# Shaping a nanobody against an acyl carrier protein

The surface this nanobody covers is a helical stretch of its target, where hydrophobic and acidic side chains mingle, together with the neighbouring loop and short strand. The target is an acyl carrier protein from Pseudobdellovibrionaceae.

Target sequence: MNQYSTQVVDIVNNILHEKFEVPKDALVPTANLKEDLQLDSLDFVDMFILLEQETGKNPQNVDFMKIKNLGDIYQLVSELTVQETVN

Starting nanobody: QVQLVESGGGLVQAGGSLRLSCAASGFTFDIIAYGWYRQAPGKEREFVAAITVIRGSTYYADSVKGRFTISRDNAKNTVYLQMNSLKPEDTAVYYCAVIDFDRDGFGLLEWYWGQGTQVTVSS

The two are predicted to dock like this:
Amino acid sequence: MNQYSTQVVDIVNNILHEKFEVPKDALVPTANLKEDLQLDSLDFVDMFILLEQETGKNPQNVDFMKIKNLGDIYQLVSELTVQETVN
Amino acid sequence: QVQLVESGGGLVQAGGSLRLSCAASGFTFDIIAYGWYRQAPGKEREFVAAITVIRGSTYYADSVKGRFTISRDNAKNTVYLQMNSLKPEDTAVYYCAVIDFDRDGFGLLEWYWGQGTQVTVSS
């Protein structure tokens, strides 16, 4: 059912809703970040800084050309927040 | 060659102030954001502050909000961190970072790091 923890989803969705004014009903994992959520490359810079601020982790070794849908962001944040567990 | 040169670190008493500078040179592309990070002994490097170039948005870690101010001089490719009301827990090596991003293709976010400048806050 839910592939992502509620904490991960809440972190990401709150940033998108509160900072980028994305309607909550548009926040589905299959939503395309550029086409559906209308985020441009400058928004991505701000968004990743906000994610780093919230999680405390720099998103290293991430190919952002492969970040296209909201679900990809959930996956990224999930990986950043799992450092205390075995891969 | 891309070079980042931090300056302004040193020893200061608690409650004091320091201003860090980071001059970026050797770029043939547009810098899109600047950041400051810090690493205390035995801890992971942590985010301190960032500023975006085009929009001028500023971001701060909760631990420094209200005490630190990030600013930039785009003509000089220089970022500053004004640190006021310093506390012993601010003691760390402070790194500047420059973020480059290929705007045409949502390319790779690339981080360029300086060598760091030591800030020591005595009680």

All structures and binding effects described here come from computer prediction, with none measured in a laboratory. Residues are numbered sequentially along each chain, without an antibody numbering scheme. Substitutions are always in the binder, and target residues are marked as such. Each design is built on the baseline, the best design so far, and compared with it.

## I54V/Y59N

Problem: Which better describes I54V/Y59N: a stronger predicted binder than the baseline, or a weaker one?

Solution: A weaker one, so the baseline stays. In CDR2, I54 rests on target L42, while Y59 hydrogen-bonds to target D46 and lies against D46, I49 and L50. The variant has no reliable pose. Both replacements are smaller and may cover the helix less well.

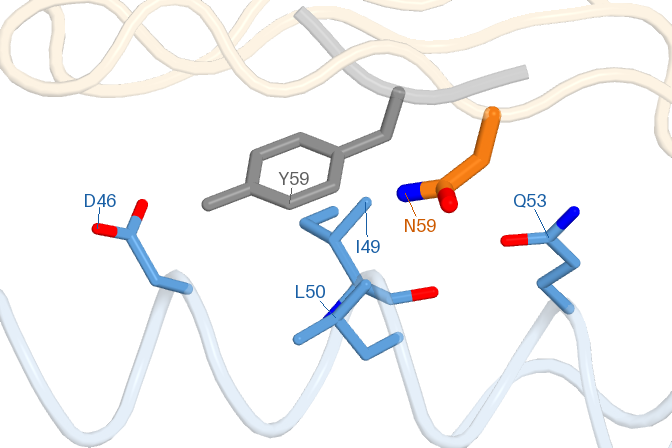
Y59N beside target D46, I49, L50 and Q53, with the old side chain gray, the new one orange and target residues blue. Here and below, any dashes link polar atoms that lie close in one sampled model; only those that persist from model to model count as bonds in the text.

## L108R/W111Y

Problem: Would L108R/W111Y be a stronger or a weaker predicted candidate for binding?

Solution: Stronger, it seems, and both CDR3 substitutions join the baseline. L108 lies against target D63, whereas R108 only grazes target V62, F64 and M65. Y111 meets target N58, as the tryptophan does. These contacts do not explain the gain.

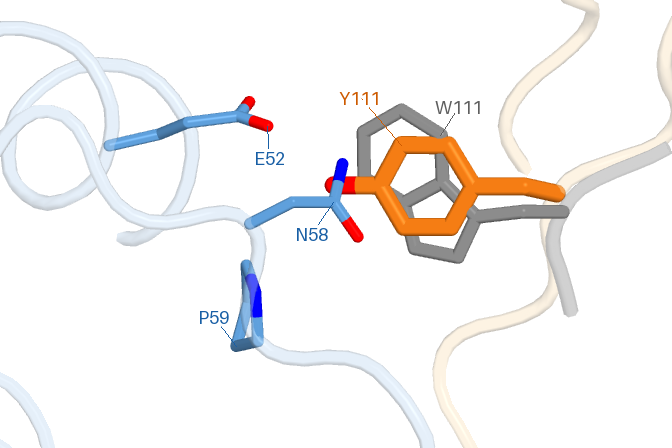
W111Y with target E52, N58 and P59.

## Y59N/G107I

Problem: Is predicted binding worse or better with Y59N/G107I?

Solution: Far worse, and neither is kept. The ring at 59 is lost, and a branched side chain replaces CDR3's G107, which skims target F64 and M65. Crowding there is plausible, but no dependable pose emerges to show it.

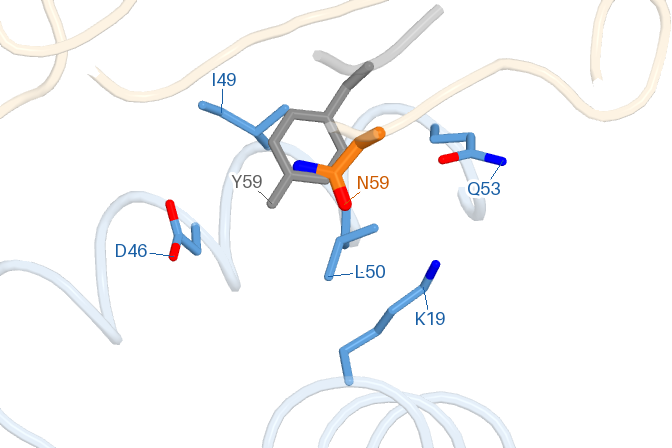
Y59N with target D46, I49, L50 and Q53.

## G107Y/Y111T

Problem: For predicted binding, is G107Y/Y111T an upgrade or a downgrade?

Solution: A downgrade, leaving the baseline unchanged. The variant cannot be placed with confidence. Tyrosine may be too bulky beside target F64 and M65, or threonine too short to replace Y111 against target N58.

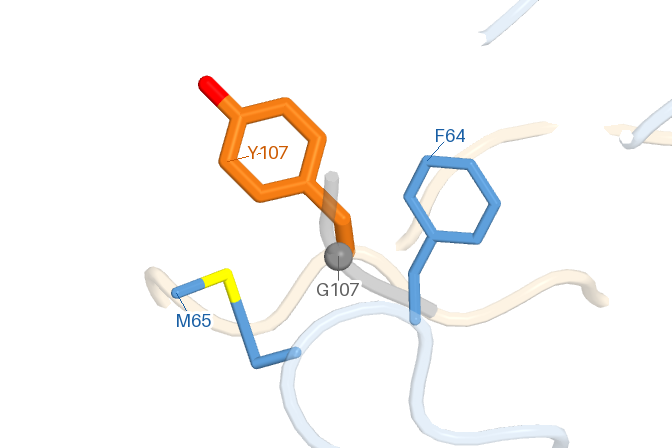
G107Y with target F64 and M65.

## I54T/Y59D/Y111Q

Problem: Is I54T/Y59D/Y111Q better described as a stronger or a weaker predicted binder?

Solution: A much weaker one, and it is set aside. Side chains that pack against target L42, I49 and N58 give way to smaller or more polar ones. The pose is uncertain, but aspartate at 59 could also repel target D46.

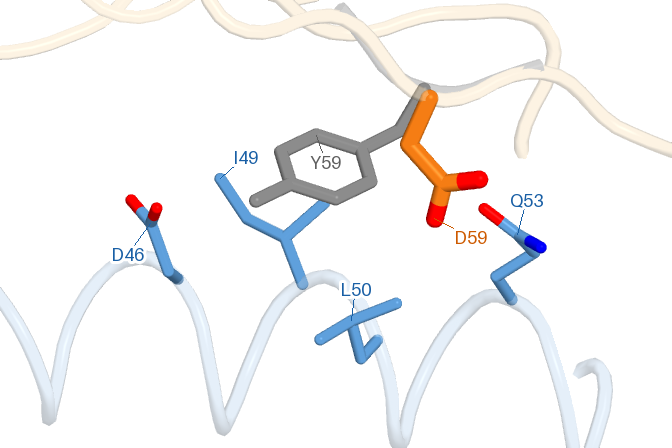
Y59D laid onto the baseline's pose, with target D46, I49, L50 and Q53.

## F106L/L109W

Problem: Would F106L/L109W make a stronger or a weaker candidate in the predictions?

Solution: Stronger, it seems, and it becomes the baseline. In CDR3, position 106 leaves target K34 and only brushes target D63. L109 packs against target F64 alone, but W109 reaches target V45, F48, I49, P59 and F64, and its backbone hydrogen-bonds to the backbone of target N61 and V62. The broad indole filling a hydrophobic patch is the likely explanation, though it is not tested alone.

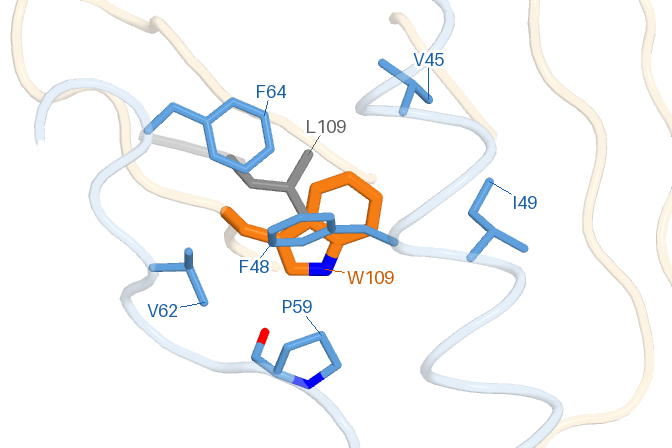
L109W with target V45, F48, I49, P59, V62 and F64.

## Y59N/F101Y

Problem: Is modelled binding worse or better with Y59N/F101Y?

Solution: Worse, so the baseline holds. N59 loses the hydrogen bond and packing at target D46 and merely grazes target I49, L50 and Q53. In CDR3, Y101 keeps target F64 but loses the phenylalanine's contact with target V45. Thinner coverage of the helix probably outweighs a new contact between binder W113 and target N58.

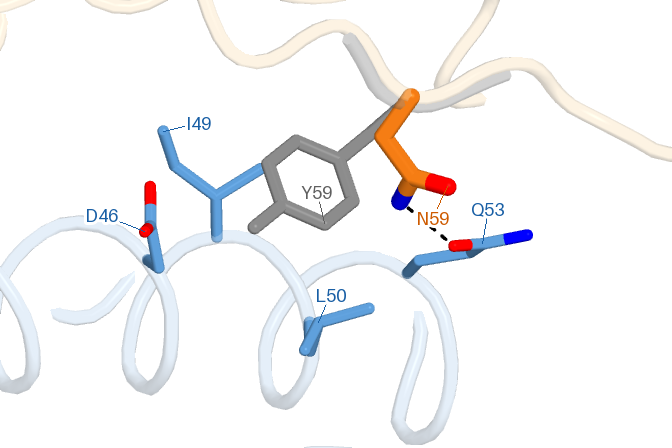
Y59N with target D46, I49, L50 and Q53.

## R108N/Y111R

Problem: Is R108N/Y111R a predicted upgrade or downgrade?

Solution: A downgrade, and both are dropped. Position 108 touches the target strand only lightly with either residue. By now Y111 hydrogen-bonds to target E52 and packs against E52, N58 and Q60. R111 forms a salt bridge with E52 but keeps only the N58 packing, and binder W109 loses target I49. Pairing charges may not make up for a flat ring.

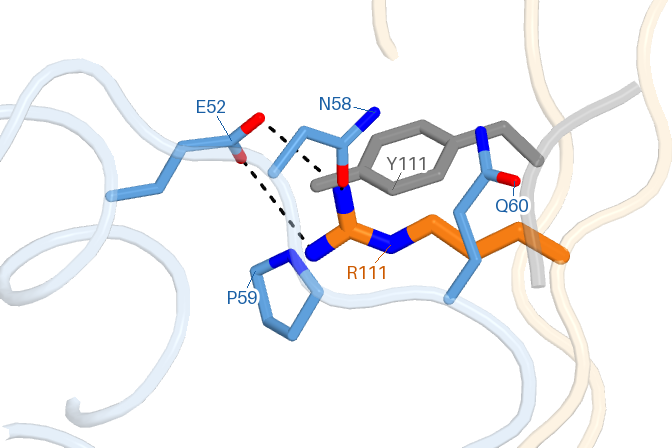
Y111R with target E52, N58, P59 and Q60.

## Y59F/G107S/E110M

Problem: Which describes Y59F/G107S/E110M: a stronger predicted binder, or a weaker one?

Solution: A stronger one, and all three carry forward. F59 retains the packing on target D46, I49 and L50 without the hydrogen bond, suggesting that the ring matters more than the hydroxyl. S107 preserves the backbone hydrogen bond that glycine now makes with target F64. In CDR3, E110 only skims target N61, whereas M110 settles against target Q60 and N61, removing a negative charge near an acidic protein.

Binder R108 also gains a salt bridge with target D63, and T52 takes over from I32 against target V45. The credit cannot be divided.

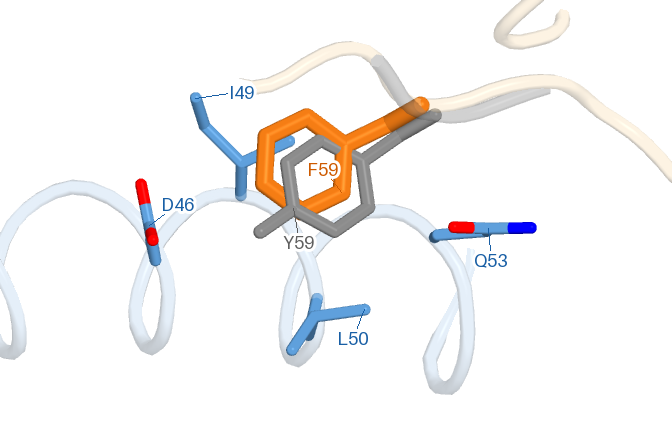
Y59F with target D46, I49, L50 and Q53.

## R108G/W109M

Problem: Would R108G/W109M be expected to be a stronger or a weaker candidate?

Solution: Far weaker, it seems, so the baseline stands. Glycine cannot replace arginine's salt bridge to target D63 or its packing along the strand. Methionine is hydrophobic, but probably too slender for the patch around target F48 and F64. No trustworthy pose is found.

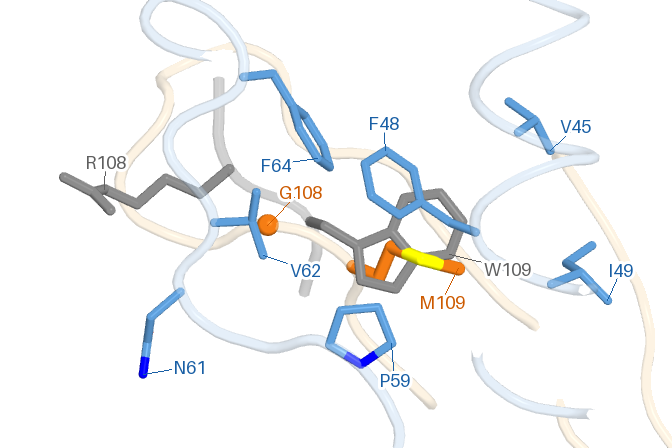
R108G/W109M with target V45, F48, I49, P59, N61, V62 and F64.

## I54L/F59K/R108Y

Problem: Is computed binding worse or better with I54L/F59K/R108Y?

Solution: Much worse, and none is retained. The pose is unresolved. Leucine is a modest change beside target L42, but lysine puts a charge where a ring covers target I49 and L50, and tyrosine cannot form a salt bridge with target D63. Either could be costly.

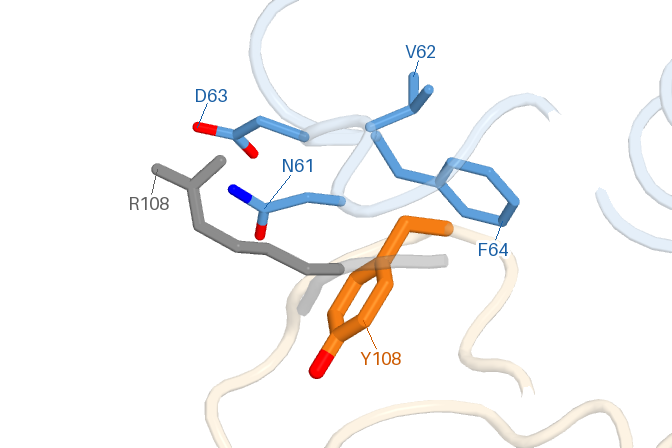
R108Y laid onto the baseline's pose, with target N61, V62, D63 and F64.

## I99M/D100A

Problem: For modelled binding, is I99M/D100A an upgrade or a downgrade?

Solution: An upgrade, giving a new baseline. Neither original CDR3 residue holds a steady contact. The longer M99 reaches target I49, while A100 stays clear but removes another negative charge. Binder S107 gains a hydrogen bond to target D63 and packing on M65. Binder I32 returns to target V45 as T52 leaves it, and W109 loses target I49. Better packing and less repulsion may both contribute.

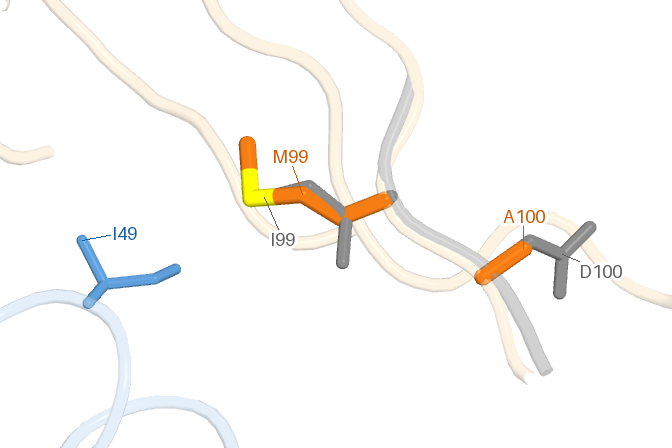
I99M/D100A with target I49.

## I32L/W109K

Problem: Does I32L/W109K come out as a stronger or a weaker predicted binder?

Solution: A far weaker one, and the baseline remains. In CDR1, I32 touches target V45, while W109 covers target V45, F48, P59 and F64. There is no convincing pose, but placing charged lysine in that hydrophobic patch looks more damaging than exchanging isoleucine for leucine.

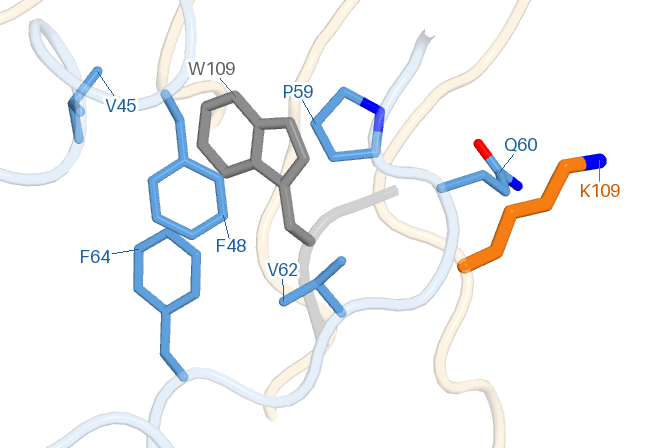
W109K laid onto the baseline's pose, with target V45, F48, P59, Q60, V62 and F64.

## I32L/F101L/L106G

Problem: Would I32L/F101L/L106G be a stronger or a weaker predicted candidate?

Solution: Stronger, it seems, and all three enter the baseline. L32 keeps target V45, L101 keeps target F64, and position 106 has no lasting contact before or after. Binder T52 regains target V45, but so small a change hardly explains the gain. With I32L tolerated here, W109K looks the likelier cause of the previous loss.

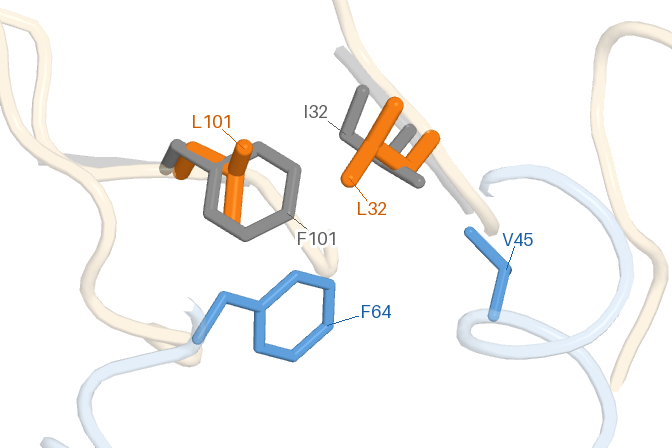
I32L/F101L with target V45 and F64.

## F59Q/S107H/Y111F

Problem: Is binding predicted to be worse or better with F59Q/S107H/Y111F?

Solution: Far worse, so all are discarded. Glutamine removes the ring over target I49 and L50, histidine adds bulk where serine hydrogen-bonds to target D63, and phenylalanine lacks the hydroxyl that Y111 offers target E52. Without a reliable pose, any of them could be responsible.

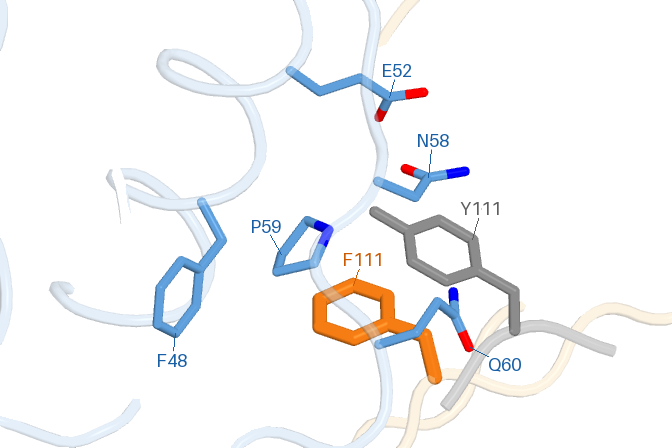
Y111F with target F48, E52, N58, P59 and Q60.

## I54E/S57N

Problem: Is I54E/S57N an upgrade or a downgrade for predicted binding?

Solution: Neither; it is a sideways move, and the baseline stays. E54 still packs against target L42, and N57 in CDR2 keeps serine's hydrogen bond to target D46. Binder R55 loses its salt bridge to target D46 with no evident net cost.

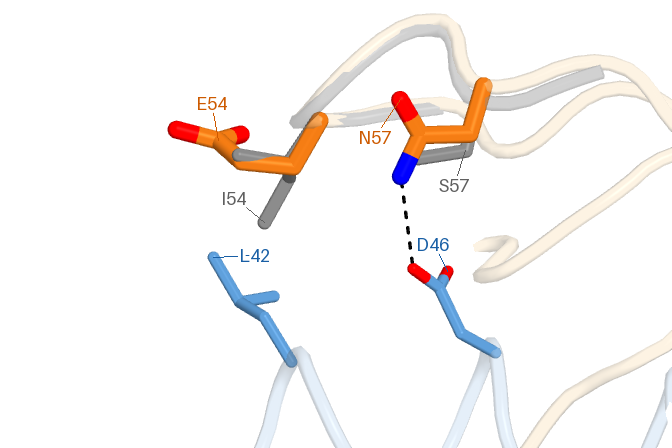
I54E/S57N with target L42 and D46.

## D30T/I54E

Problem: Which better describes D30T/I54E: a stronger predicted binder, or a weaker one?

Solution: Neither; it is about equivalent and is not adopted. Position 30 in CDR1 makes no steady contact with either residue. E54 again rests on target L42, perhaps through the nonpolar part of its side chain, so isoleucine does not appear essential.

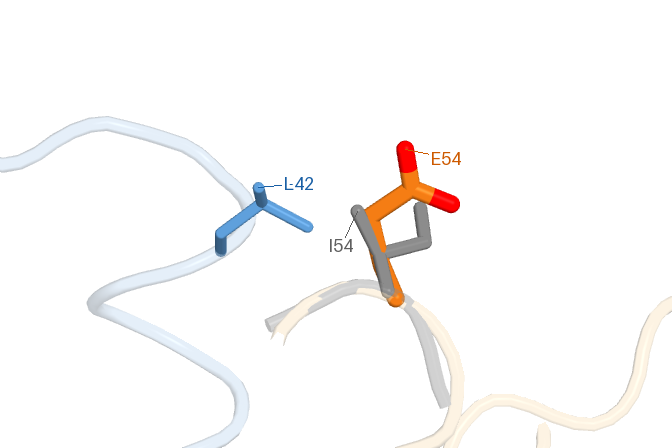
I54E with target L42.

## F29A/D104P

Problem: Would F29A/D104P be a stronger or a weaker candidate for binding, as modelled?

Solution: Neither; it seems equivalent, and the baseline is kept. Positions 29 in CDR1 and 104 in CDR3 lack steady target contacts before and after, which may explain the tolerance. Binder R108 loses its packing on target N61 without a clear penalty.

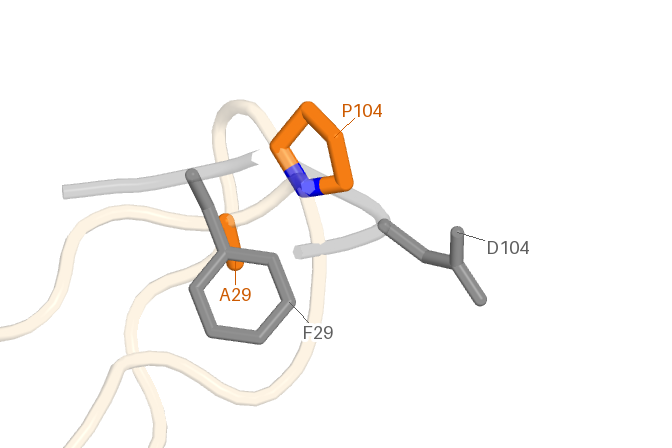
F29A/D104P, with no target residue close enough to draw.

## What this target wants from a binder

The best design is the baseline reached with I32L/F101L/L106G. It is predicted to bind far better than the starting nanobody, and its interface is modelled with confidence.

Final sequence: QVQLVESGGGLVQAGGSLRLSCAASGFTFDILAYGWYRQAPGKEREFVAAITVIRGSTFYADSVKGRFTISRDNAKNTVYLQMNSLKPEDTAVYYCAVMALDRDGGSRWMYYWGQGTQVTVSS

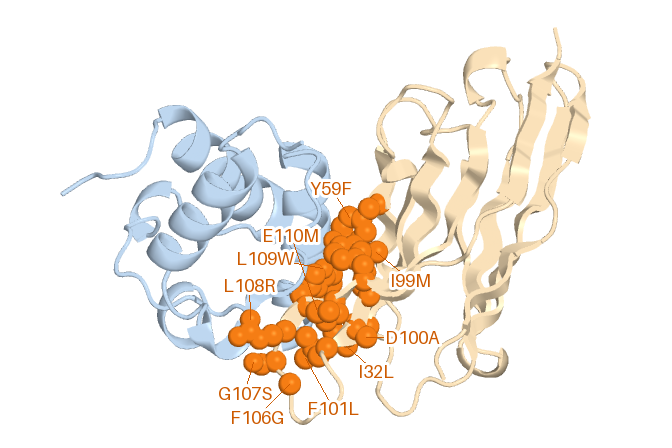
The final complex, with the target pale blue, the binder pale orange and side chains that differ from the start as orange spheres.

Because the substitutions come in groups, the lessons for single positions are inferences. The predictions favor tryptophan at binder position 109, spanning target V45, F48, I49, P59 and F64 while its backbone pairs with the target strand. They also favor an aromatic ring at 59 over target D46, I49 and L50, and tyrosine at 111, which combines packing along the target loop with a hydrogen bond to E52.

Along the strand, the favored binder residues are a small glycine or serine at 107, arginine at 108 facing target D63, and methionine at 110. Binder L32, M99 and L101 add hydrophobic cover for target V45, I49 and F64, respectively. Binder R55 and S57 meet the helix's acidic residues, while framework Y37, F47 and Y60 hold the area around target E52 and Q53.

The predictions disfavor designs with polar or charged replacements for the ring at 59, bulk at 107, or the loss of R108, W109 or Y111. Binder positions 29, 30, 54, 57 and 104 appear to leave more freedom.